Q: What are the two proteins, and how does the starting design sit?

A: The target is bacterial shikimate kinase: MKKTIIISPGCGKTTLSKKYKKLIDIDSLLTKNEKIFLKKHFINGNFEKHLEKEYNILKNKIKNLNDELILLTNHPIQAEKYQLKIIGNYKLSRDNLEKILNDRKKGNDFFHNDITLITWYLNKDSIIFNSFSDLDKIIQKYI

The starting design is a 76-residue minibinder: MSEFTKLVDSILEILSKAKEEGPKDVKPPIEILKKRFERAKKERGERFKAVASLALFFIKVRLPEFYEELKKVFKV

Every structure and outcome here is an in silico prediction, not a measurement. Binder helix 3 lays A50, L54, F57 and F58 across a hydrophobic target surface that includes F42, F47, I118 and Y121. Helix 1 adds F4, V8 and L12, while binder R44 and K60 form salt bridges with target D114 and E48. This design is our initial reference, and mutations are always in the binder.

Q: K49 grazes target I43, N44 and G45, and F58 packs against I118, Y121 and L122. What do K49S and F58H do?

A: The modelled interaction is essentially unchanged. S49 makes no lasting contact, and H58 lies against target I77 and L122. Binder V51 and A55 reach I118, perhaps compensating.

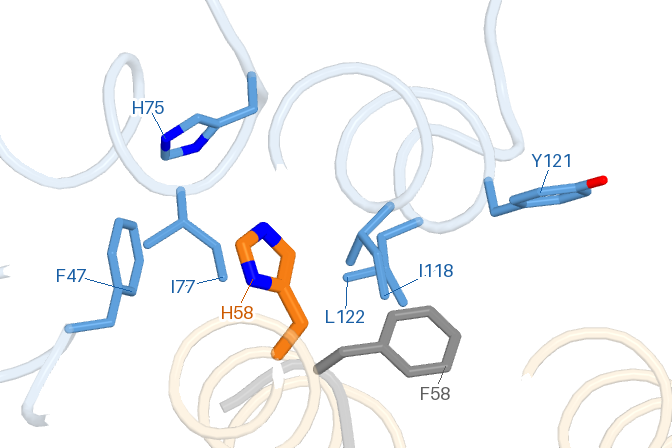
F58H near target I118, Y121 and L122, with the old side chain gray, the new one orange and target residues blue. Each close-up shows one of several predicted models, with close polar atoms joined by dashes; the text follows the consensus of the predictions, so the two can differ.

Q: V8 touches target I118 and Y121, and R47 rests on F111. What about V8R with R47I?

A: The modelled interaction gets weaker, and no reliable pose emerges. A long, charged arginine may suit that hydrophobic patch poorly, but either mutation could be responsible.

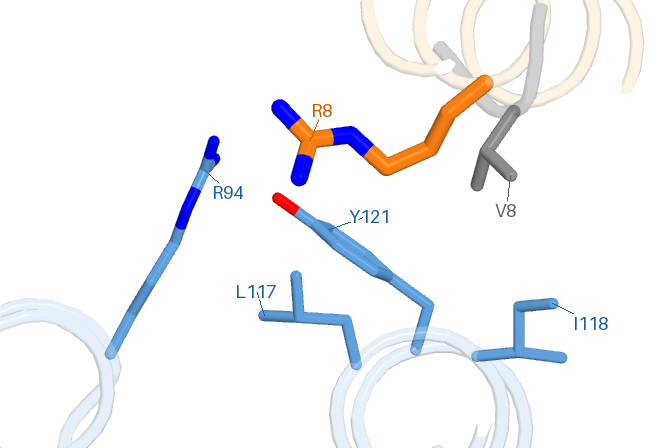
V8R beside target L117, I118 and Y121.

Q: D9 only brushes target Y121, while L12 packs against it. And D9E with L12I?

A: This mutant's modelled interaction is stronger, so it becomes the reference. I12 keeps Y121, and the longer E9 reaches target R94 for a salt bridge. That may help, though the mutations are not tested separately.

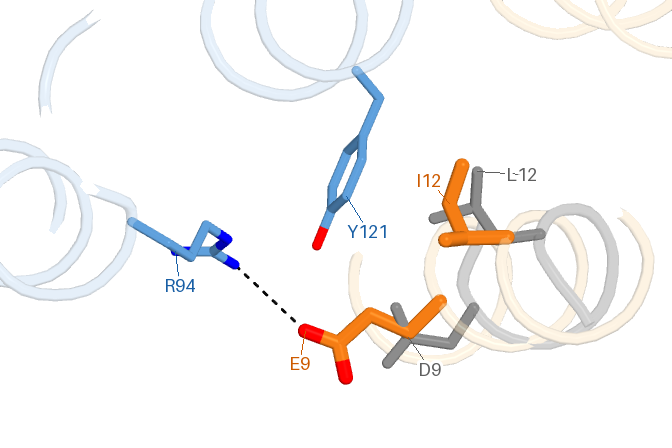
D9E and L12I with target R94 and Y121.

Q: E9 now pairs with target R94, and A50 nestles against F42, I43 and F111. How do E9L and A50M fare?

A: They weaken the modelled interaction. L9 trades the salt bridge for Y121, and M50 keeps alanine's partners. The pose shifts and binder F4 loses its contacts, possibly to accommodate methionine.

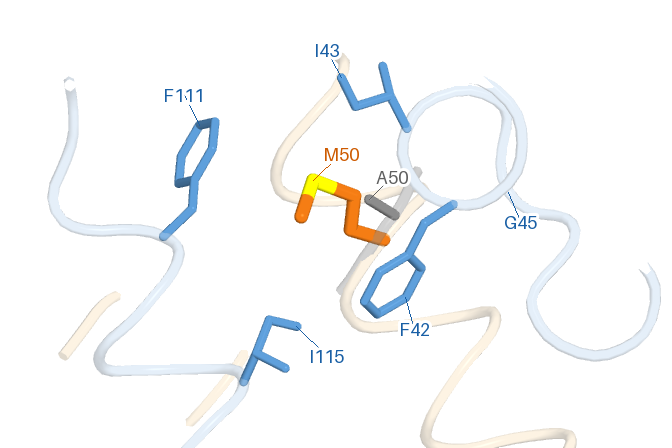
A50M among target F42, I43 and F111.

Q: Besides the E9 bridge, R47 touches target F111 near the like-charged K39, and K49 is peripheral. What follows from E9D, R47T and K49E?

A: The modelled interaction holds about level. D9 loses R94, T47 keeps F111, and E49 has no stable partner. The bridge seems dispensable, unless removing the repulsion from K39 offsets its loss.

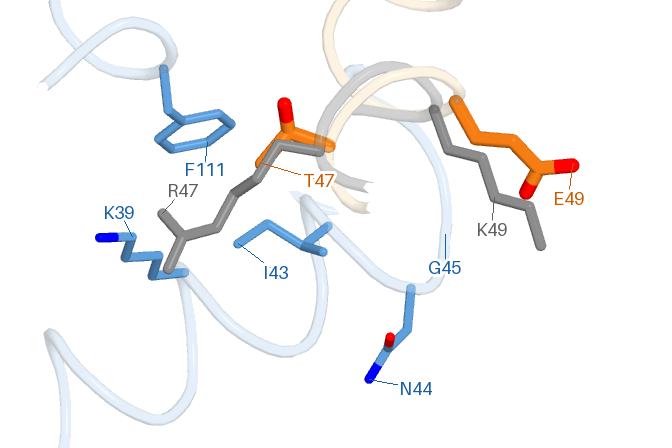
R47T and K49E near target K39, N44 and F111.

Q: L54 sits among target F42, F47, I115 and I118, K60 pairs with E48, and K49 hardly touches. What about K49R, L54F and K60F?

A: The modelled interaction gets far weaker, leaving no trustworthy pose. Crowding at 54 and the removal of K60's charge are both plausible causes.

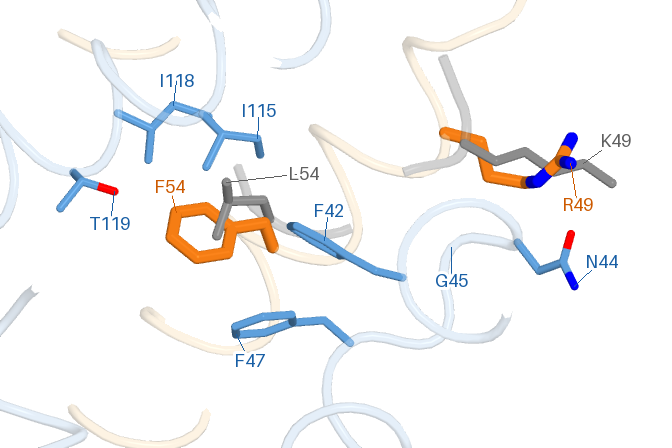
L54F and K49R with target F42, N44, F47 and I118.

Q: R44 lies on target F110 and pairs with D114, as E9 does with R94. What happens with E9Y and R44T?

A: A weaker modelled interaction results. Y9 packs on target L117 and Y121 and hydrogen-bonds to the L117 backbone, but T44 loses touch. The new contacts apparently cannot replace both salt bridges and some of binder V8's packing.

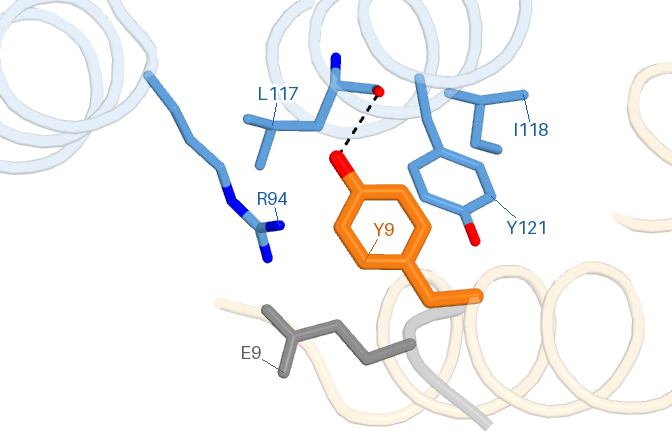
E9Y near target R94, L117 and Y121.

Q: Suppose the bridging E9 and the closely surrounded L54 change together, as E9S and L54Y?

A: The modelled interaction weakens. S9 has no steady partner. Y54 keeps leucine's neighbours and hydrogen-bonds to target T119, but binder F58 loses I118, suggesting that the ring displaces nearby packing.

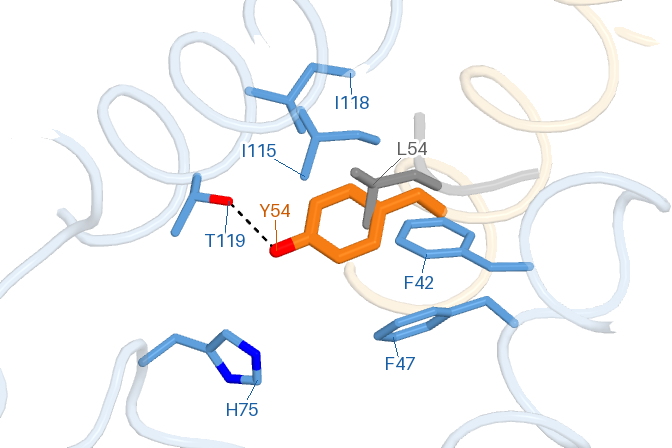
L54Y among target F42, F47, I118 and T119.

Q: F4 packs on target D114 and I118, R44 holds F110 and D114, and A50 meets F42, I43 and F111. What of F4H, R44Q and A50L?

A: Together they give a weaker modelled interaction. H4 merely skims D114, Q44 disengages, and L50 retains only F42. With losses at all three sites, no single mutation can be blamed.

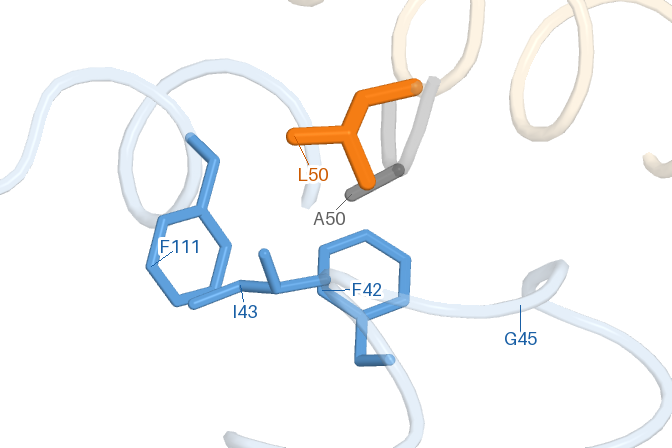
A50L beside target F42, I43 and F111.

Q: V51 touches target F111 and D114, F58 covers I118, Y121 and L122, and E9 has R94. How about E9D, V51E and F58W?

A: The modelled interaction becomes much weaker. D9 keeps the bridge, but the pose shifts, W58 moves to I77 and L122, and E51 sits close to D114. Repulsion between those acids probably contributes, as may tryptophan's bulk.

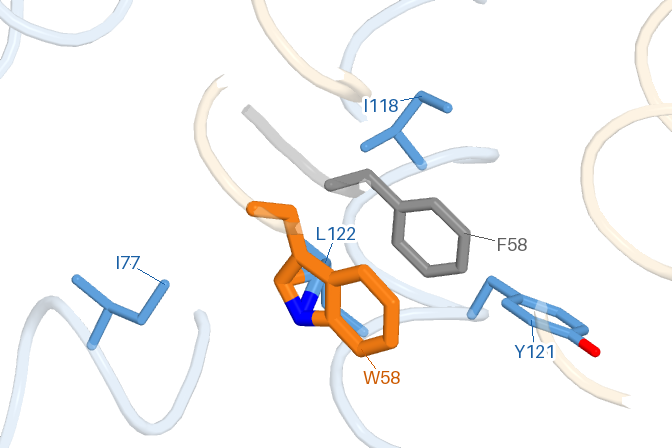
F58W with target I77, I118, Y121 and L122.

Q: What if F4H, E9D and A50L are combined, altering the contacts with target D114 and I118, with R94, and with the F42 patch?

A: The modelled interaction weakens sharply. H4 and D9 have no lasting contacts, while L50 holds F42 and F111. Binder V8 and R44 also lose partners, so a loosened helix 1 may be part of the explanation.

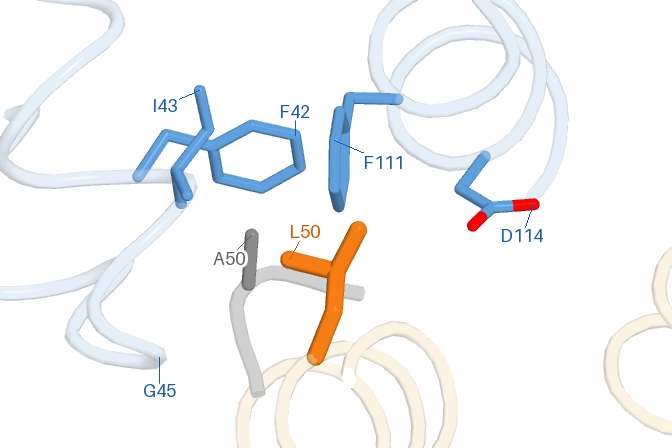
A50L near target F42, F111 and D114.

Q: T5 touches target L117, and S53 packs on G45 while hydrogen-bonding to the F47 backbone. And T5S with S53T?

A: There is no real change in the modelled interaction. S5 just grazes L117, and T53 packs on N46 and keeps the hydrogen bond, presumably because the hydroxyl is preserved.

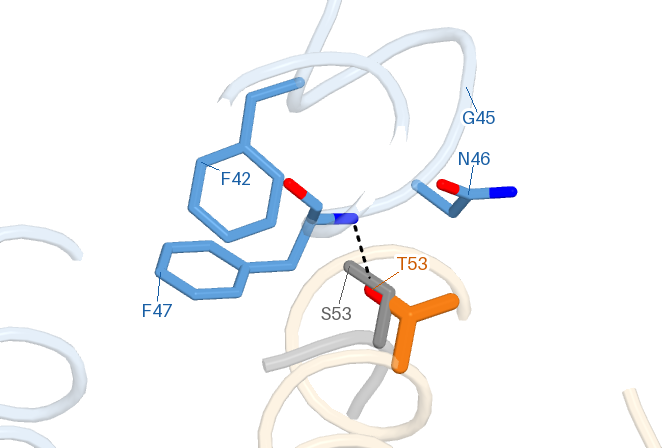
S53T beside target G45, N46 and F47.

Q: F57 packs on target F47, E48, L51 and I77, and R44 on F110 and D114. What do R44H and F57Y do?

A: The modelled interaction gets weaker. Y57 keeps the same neighbours, but H44 disengages and helix 1 sheds contacts as the pose shifts. Every replacement of R44 loses its contacts, hinting that this pose benefits from arginine's reach and charge.

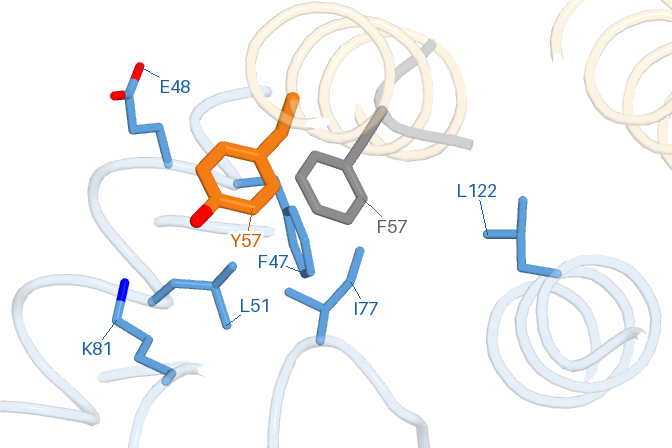
F57Y among target F47, E48, L51 and I77.

Q: K19 has no regular target contact, A50 meets F42, I43 and F111, and L54 meets F42, F47, I115 and I118. What about K19E, A50L and L54T?

A: The modelled interaction strengthens, making this the reference. E19 stays free, L50 keeps all three partners, and T54 touches only I115. The pose shifts, bringing binder P28 and P29 onto Y121 and I32 onto L117 as F4 lets go. A smaller residue at 54 may let leucine fit at 50, which would explain why A50L fares differently here.

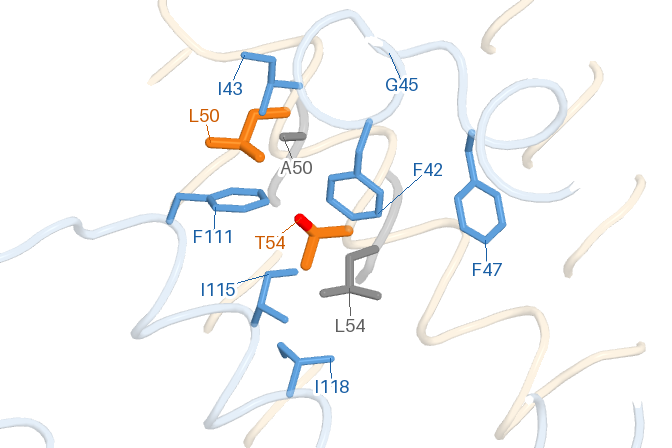
A50L and L54T with target F42, F111 and I115.

Q: In this pose R47 has no steady contact, and F57 touches target F47, H75 and L122. How do R47K and F57M do?

A: They give a stronger modelled interaction and are carried forward. K47 packs on F111, and M57 on F42, F47 and L122. Flexible methionine may fit this aromatic surface more closely, although lysine could share the credit.

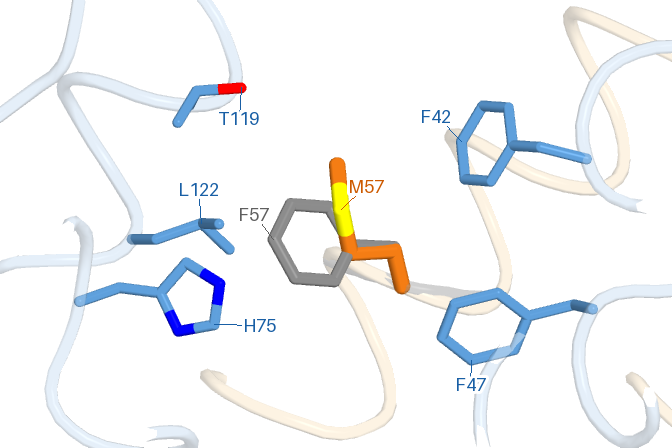
F57M among target F42, F47, H75 and L122.

Q: F4, E46 and F66 now all lack stable target contacts. What comes of F4H, E46D and F66H?

A: The modelled interaction gets stronger, and this mutant becomes the reference. D46 and H66 stay unengaged, but H4 packs on target F110 and hydrogen-bonds to D114. The pose shifts again, with binder M1 reaching L101 and N102 while P28 and P29 release. F4H also appears in mutants predicted to be weaker, so any benefit probably depends on its surroundings.

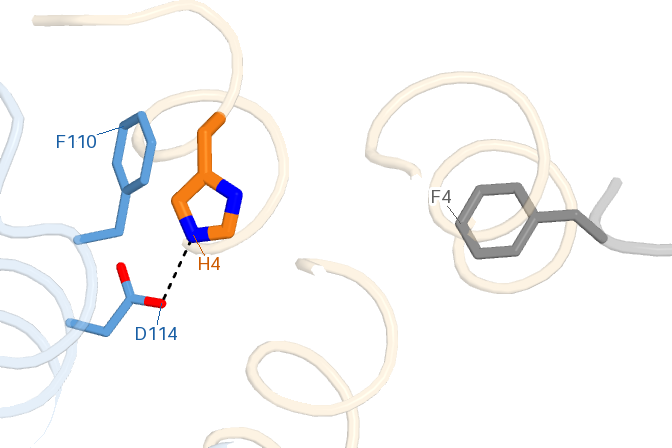
F4H near target F110 and D114, with the old binder laid onto the new pose.

Q: Which design is best overall?

A: That last mutant, with a confidently predicted interface and a far stronger modelled interaction than the start: MSEHTKLVESIIEILSKAEEEGPKDVKPPIEILKKRFERAKKERGDKFKLVASTALMFIKVRLPEHYEELKKVFKV

It carries F4H, D9E, L12I, K19E, E46D, R47K, A50L, L54T, F57M and F66H.

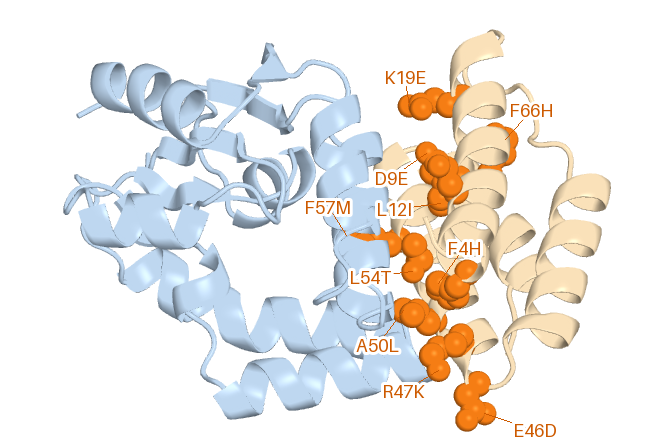
The final complex, target pale blue and binder pale orange, with side chains that differ from the start as orange spheres.

Q: What does this target want from a binder?

A: The predictions favor hydrophobic coverage by helix 3, with leucine at 50 against target F42, F110 and F111, a small threonine at 54 on I118, methionine at 57 against F42, F47 and L122, and phenylalanine at 58 on I118, Y121 and L122. On helix 1, they favor compact hydrophobics at 8 and 12, near target L117, I118 and Y121.

Polar partners complete the modelled interface: a binder hydroxyl at 53 for the target backbone, H4 for target D114, E9 for R94 and K71 for E48.

The predictions disfavor mutants with an aromatic ring at 54, an acid at 51 near target D114, arginine at 8, or R44 replaced in the earlier pose. All these lessons come from combined mutations, and A50L and F4H suggest that a side chain's value depends on its neighbours and the pose.